# Designing a minibinder for an Acinetobacter DUF2147 protein

The target is a DUF2147 domain-containing protein from Acinetobacter.

Target sequence: MKFSCSLFVLSSLCAFSSFAATDPLVGKWKTIDDKTGYSLSDVMIEKDKNNSYKAVIVSTREIPGAVKIENCSKCDGIHKNQPIVGMTTLSHLQLDNAKDSTYSHGQFLDPFTGLRYDAYARLSNNGKHLRIRGTSTENGGGRNITWVKY

Starting binder: MEEKIYKEVLENPKYRELLEKIAKKYGVDYELILEILPETFEAYVEMIEDGYDEDFSSEEAKALFKVIKELYEEIKKEKKQ

Co-folded model of the target and the binder:
């Protein structure tokens, strides 16, 4: 009757190589310091086994003419006076809504001030910009930070 | 491609002159922009190419972004001619 063309569609089981899309958040990012506008560090974002994300600082830079800052002198606890390179600056971030590319429940540690923030993030449609909204756990102040994938 | 605009600005007196004009318009120190690290410039170009508007917390950072955005747009316009 009328379904013979539909059988041809059955070969749709031919393996479209599933585009095992790389996780769009995973990879290397340039950070932009929201106060100065300079990109002062690079980070690597990884996904761990709890389906959460962390970002580790892999390099730092200075504003031209500024003194190099290598350790988190203003951090408390285990990060006090520890090297900034190798530090986890973003952690516990979880995919909240894949449709909107939103992430929540993150914890952001600013390696230059030692301040900590509750973090929410949104990934841009092309996957190249991560907007991070941080709310300080210490003084209630907020920040908007952009990371750029490279 | 990501470094192309930055390198063209450094190597082309016409583009450096354009940058100086735009920097003055927004009250940005021209010499500071010439000393900007390529990583910052590259990040801004990528944002601008994707149509992203940055929400910086300081007027200085906002002005720097506007200078690089206008420069990029003028270079692109010129190349389409």

Every structure and outcome here is a model's prediction, untested by experiment.

## Round 1: L37P/E39G

In a binder loop, Leu37 grazes target Arg61, while Glu39 rests against target Lys30 and Arg61. Is L37P/E39G expected to weaken binding?

No, better binding is predicted, and this becomes the template, the design that later mutations build on. Pro37 packs against target Tyr38, Arg61 and Pro64, while Gly39 makes little contact. Proline's rigid ring may suit this patch, though the two mutations share the credit.

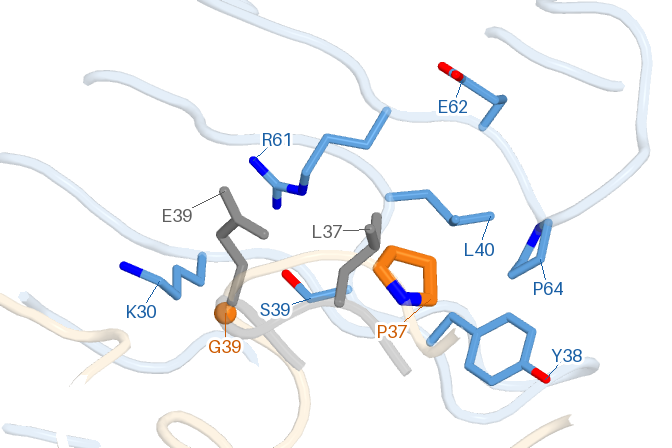
L37P/E39G near target Lys30, Tyr38, Arg61 and Pro64, with old side chains gray, new ones orange and target residues blue. Here and below, any dashes link polar atoms that lie close in one sampled model; some don't hold up in repeat predictions, and the text doesn't count them.

## Round 2: P37S/Y44H/A61K

Besides Pro37, this round changes binder Tyr44, which touches target Ile32 and hydrogen-bonds to Gly37's backbone, and binder Ala61, which touches target Thr36. Is P37S/Y44H/A61K predicted to hold the target more firmly?

No, far less firmly, the model predicts, and it finds no reliable pose. Losing proline's packing or crowding position 61 could be responsible.

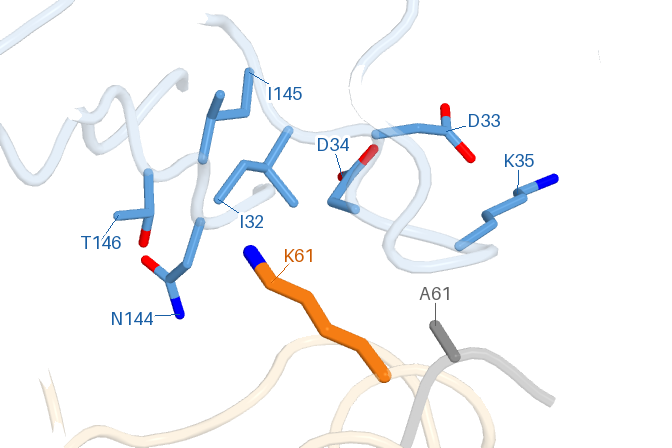
A61K with target Ile32 to Lys35 and Asn144 to Thr146.

## Round 3: E46M/S58N

Binder Glu46 forms a salt bridge with target Lys128 and contacts His129 and Val148. Binder Ser58 hydrogen-bonds to target Lys35's backbone. Will E46M/S58N improve, impair or maintain predicted binding?

It likely impairs it, leaving the pose uncertain. Methionine may fit poorly, or asparagine may be too long for serine's hydrogen bond.

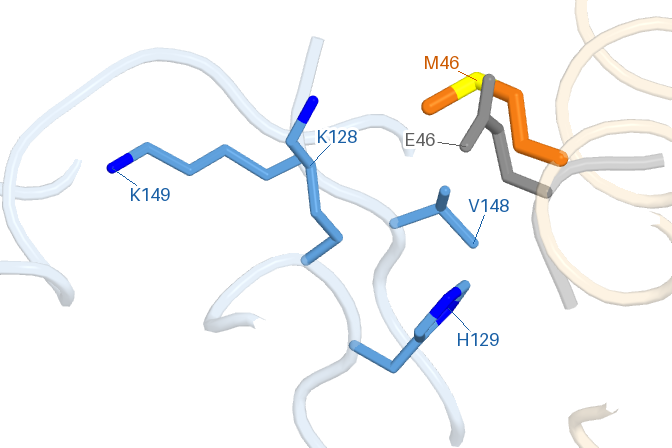
E46M with target Lys128, His129, Val148 and Lys149.

## Round 4: Y44H/D50F

Binder Tyr44 meets target Ile32 and Gly37, while binder Asp50 hydrogen-bonds to target Asn126 and leans on His129. Is Y44H/D50F predicted to bind less well than the template?

Yes, weaker binding is expected, with no dependable pose. Phenylalanine cannot replace aspartate's hydrogen bond, making it a plausible culprit.

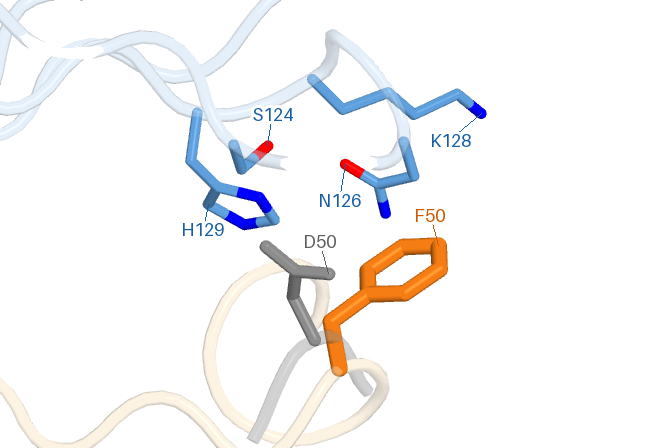
D50F with target Ser124, Asn126, Lys128 and His129.

## Round 5: E2A/A61V

Binder Glu2 has no lasting target contact, and binder Ala61 sits against target Thr36. Does E2A/A61V tighten the modelled grip?

No, the predicted grip loosens, and the binder cannot be placed confidently. Perhaps even valine is too bulky at 61, though E2A may contribute.

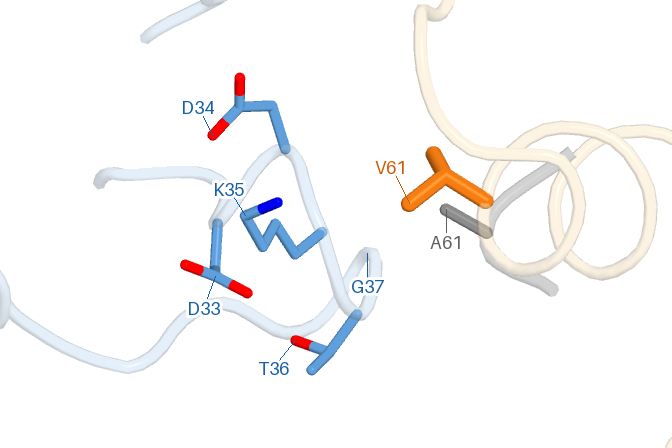
A61V with target Asp33 to Gly37.

## Round 6: D50L/Y52H/F56W

Binder Asp50 hydrogen-bonds to target Asn126, binder Tyr52 to target Arg131 and Thr146, and binder Phe56 lies against target Ile32 and Asp34. How is D50L/Y52H/F56W likely to fare?

Predicted binding falls sharply, and no convincing pose emerges. Leucine offers no side-chain hydrogen bond, histidine has less reach than tyrosine, and tryptophan needs extra room. Any of these could matter.

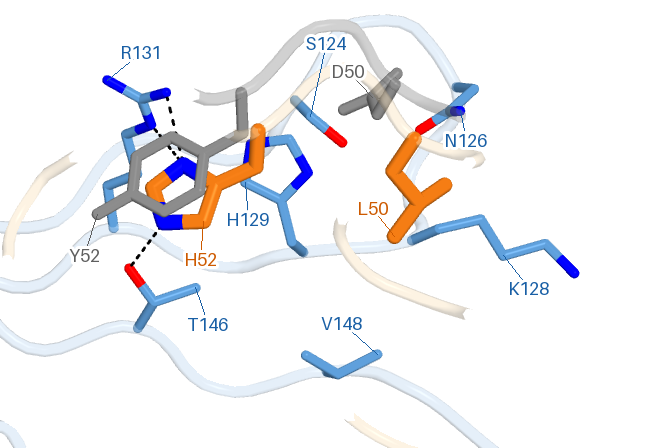
D50L and Y52H with target Asn126, His129, Arg131 and Thr146.

## Round 7: E2Y/T40L

Binder Glu2 makes no regular contact, but Thr40, in the binder's fourth helix, packs against target Tyr38 and hydrogen-bonds to Ser39's backbone. Is weaker binding expected from E2Y/T40L?

Yes, much weaker binding is predicted, without a trustworthy pose. Losing threonine's hydroxyl is a reasonable, but not isolated, explanation.

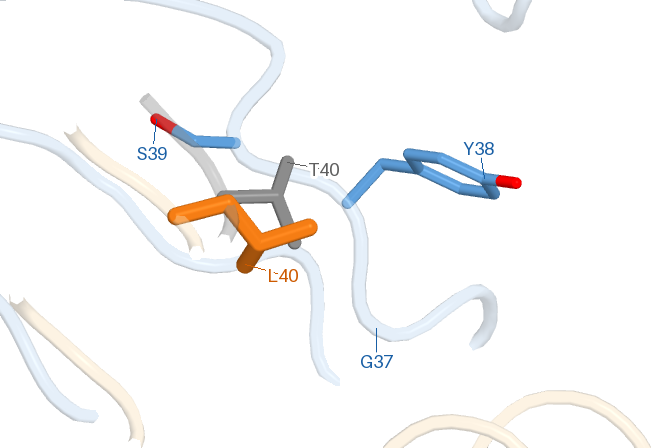
T40L with target Gly37, Tyr38 and Ser39.

## Round 8: G39E/D55E/L64F

Binder Gly39 brushes target Lys30 and Ser39, binder Asp55 hydrogen-bonds to target Asn144, and binder Leu64 touches target Tyr38. Is the target predicted to be held more firmly with G39E/D55E/L64F?

No, less firmly in the model. Glu39 and Phe64 find no stable partners, Glu55 only skims target Asn144, and binder Ile36 leaves target Tyr38. The larger side chains may push the binder out of register.

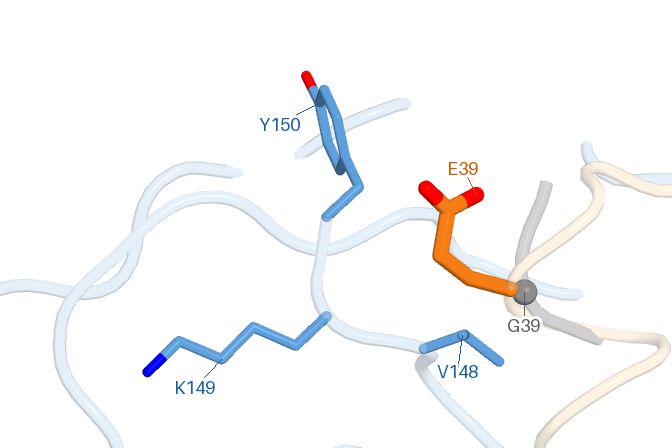
G39E, with the old binder overlaid on the new pose, beside target Val148, Lys149 and Tyr150.

## Round 9: P37M/M47H

Binder Pro37 contacts target Tyr38, Arg61 and Pro64, while binder Met47 lies across target Ile32, His129, Thr146 and Val148. Should P37M/M47H help, hurt or change nothing?

It is predicted to hurt. His47 keeps methionine's partners, but Met37 loses proline's, and binder Tyr52 lets go of target Thr146. A flexible chain seems a poor substitute for the proline ring.

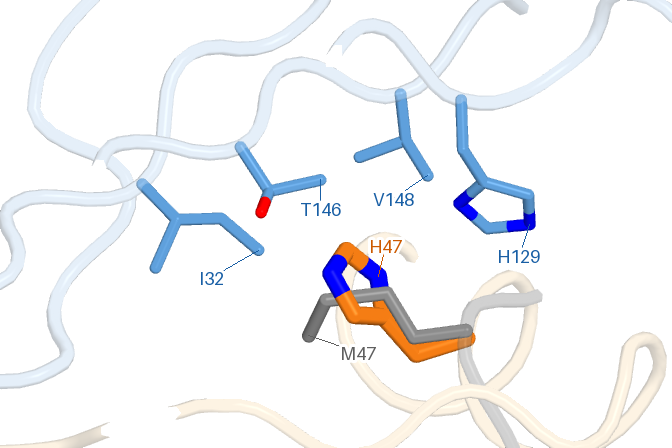
M47H with target Ile32, His129, Thr146 and Val148.

## Round 10: E35K/Y44H

Binder Glu35, in the third helix, touches target Pro64, and binder Tyr44 contacts target Ile32 and Gly37. Is E35K/Y44H expected to bind less well?

No, far better binding is predicted, giving a new template. Lys35 still touches target Pro64, and His44 keeps the hydrogen bond to target Gly37's backbone while shedding tyrosine's packing. These contacts do not explain the gain, although lysine may favorably offset the binder's negative charge. Y44H also appeared in rounds 2 and 4, so its companions probably caused those losses.

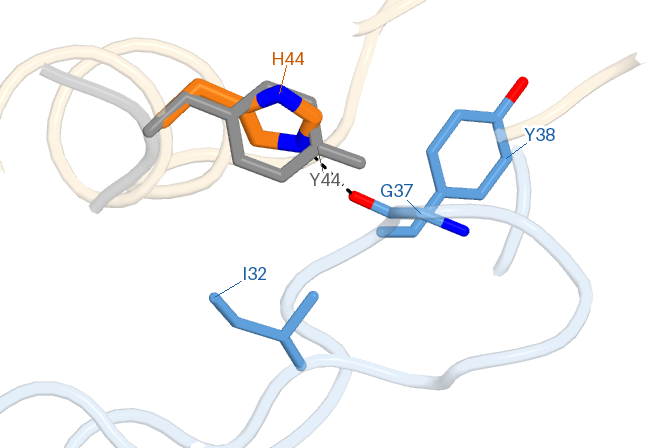
Y44H with target Ile32, Gly37 and Tyr38.

## Round 11: A43I/L64Y

Binder Ala43 nestles against target Ile32, and binder Leu64 against target Tyr38. Does A43I/L64Y give a firmer predicted hold?

No, the computed hold is far weaker and the pose unresolved. Both mutations add bulk where the surfaces may already fit closely.

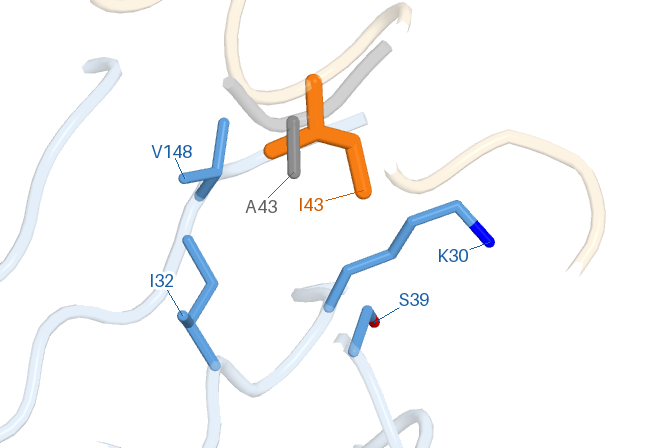
A43I with target Lys30, Ile32, Ser39 and Val148.

## Round 12: L32V/P37N/P38Q

Binder Leu32 grazes target Tyr38, binder Pro37 packs against target Tyr38 and Pro64, and binder Pro38 meets target Arg61. Will L32V/P37N/P38Q improve, impair or maintain computed binding?

It likely impairs it severely. Val32 and Asn37 gain hydrogen bonds involving the backbone, to target Tyr38 and Glu62 respectively, but Gln38 loses contact and binder Ile36 leaves target Tyr38. Removing both prolines probably loosens the loop.

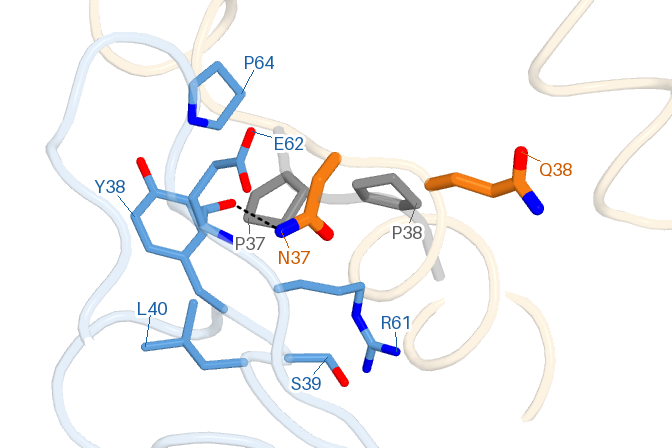
P37N and P38Q with target Tyr38, Arg61, Glu62 and Pro64.

## Round 13: D55E/S57K/A61Q

Binder Asp55 hydrogen-bonds to target Asn144, binder Ser57 grips target Asp34 through backbone and side chain, and binder Ala61 touches target Thr36. Is weaker binding expected with D55E/S57K/A61Q?

Yes, weaker binding is predicted. Lys57 abandons target Asp34 and lands near the positively charged Arg133. Glu55 hardly reaches target Asn144, and Gln61 shifts to target Asp34 and Gly37. Longer side chains appear to displace this segment.

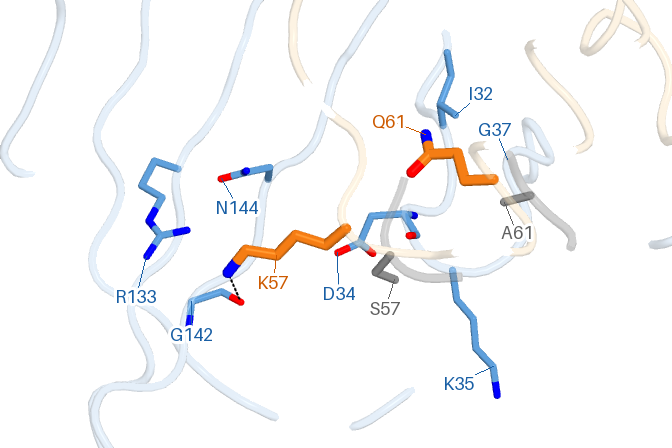
S57K and A61Q with target Asp34, Gly37, Arg133 and Gly142.

## Round 14: S57N/A61R

Binder Ser57 and Ala61 sit against target Asp34 and Thr36, respectively. Is S57N/A61R predicted to leave the target more firmly bound?

No, far less firmly, according to the model. Asn57 still hydrogen-bonds to target Asp34 but loses the backbone pairing, and Arg61 of the binder moves onto target Asp34, Lys35 and Gly37. Every design enlarging position 61 has lost ground, suggesting limited space, though none changed it alone.

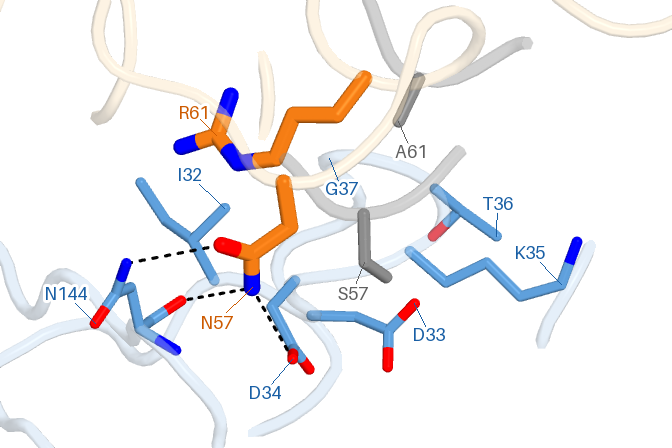
S57N and A61R with target Asp34, Lys35, Gly37 and Asn144.

## Round 15: L32Y/L64A

Binder Leu32 just reaches target Tyr38, while binder Leu64 packs against it. What is L32Y/L64A likely to do?

It is predicted to impair binding. Tyr32 packs against target Tyr38 and hydrogen-bonds to Thr36's backbone, but Ala64 loses contact and binder Ser57 loosens its hold on target Asp34. With phenylalanine and tyrosine also appearing in designs predicted to be weaker, leucine may be the best-fitting size at 64.

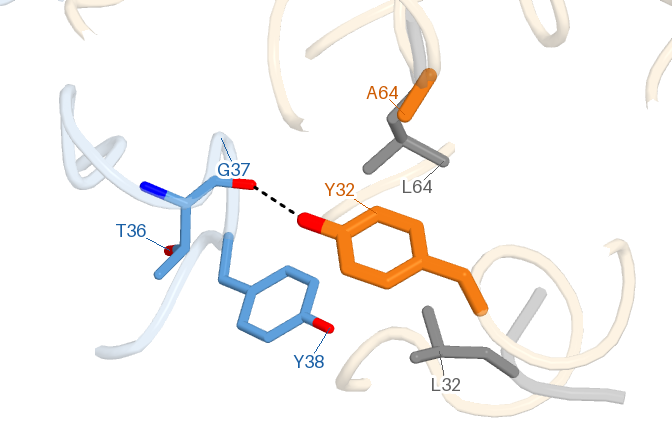
L32Y and L64A with target Thr36, Gly37 and Tyr38.

## Round 16: E42D/E46T/E54D

Binder Glu42 and Glu54 have no persistent partners in the template, and binder Glu46 touches target Val148. Is E42D/E46T/E54D predicted to bind less well?

No, better binding is expected, and the mutations are kept. Thr46 stays against target Val148, while neither new aspartate makes steady contact. Binder Met47 regains the contact with target Ile32 that it lost in round 10, and binder Glu2 reaches target Lys30. Shorter side chains may let the binder settle differently, but no single mutation can be credited.

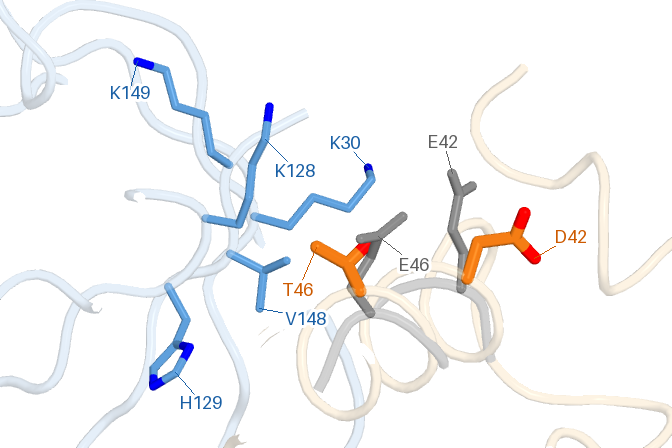
E42D and E46T with target Lys30, Lys128, His129 and Val148.

## What this target wants

The best design combines rounds 1, 10 and 16. It has a confidently modelled interface and far better predicted binding than the start.

Final binder: MEEKIYKEVLENPKYRELLEKIAKKYGVDYELILKIPPGTFDAHVTMIEDGYDDDFSSEEAKALFKVIKELYEEIKKEKKQ

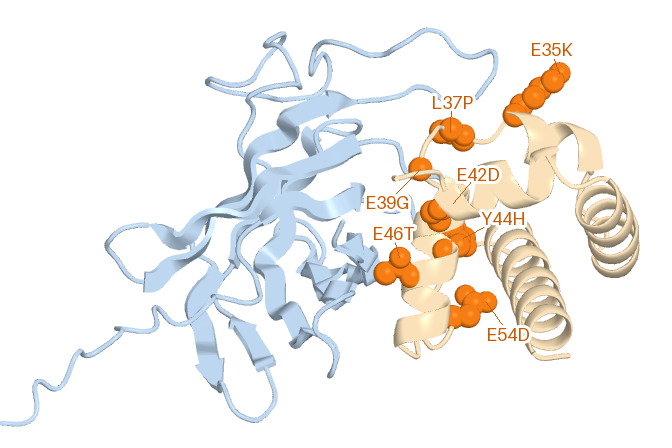
The final complex, with the target pale blue, the binder pale orange and side chains differing from the start as orange spheres.

The predictions favor a binder that hugs the target loop from Ile32 to Ser39. Small polar side chains supply hydrogen bonds there: binder Thr40, His44, Ser57 and Ser58 reach the backbones of target Ser39, Gly37, Asp34 and Lys35, respectively. Binder Ile36, Pro37 and Leu64 provide nonpolar packing around target Tyr38, with binder Pro38 against target Arg61 and binder Lys35 against target Pro64.

Around the neighboring strands, the favored binder places Ala43, Thr46 and Met47 on target Val148, and aromatic Phe56 on target Ile32. Binder Tyr52 covers target His129, Arg131 and Thr146. Short acidic side chains complete the interface: binder Asp50 hydrogen-bonds to target Ser124, Asn126 and His129, while binder Asp55 pairs with target Arg131 and Asn144.

Because mutations always came in groups, the warnings are inferences. The predictions disfavor replacing the binder's prolines at 37 and 38, enlarging Ala43, Ser57 or Ala61, lengthening Asp55, resizing Leu64, and putting hydrophobic side chains at 40 or 50.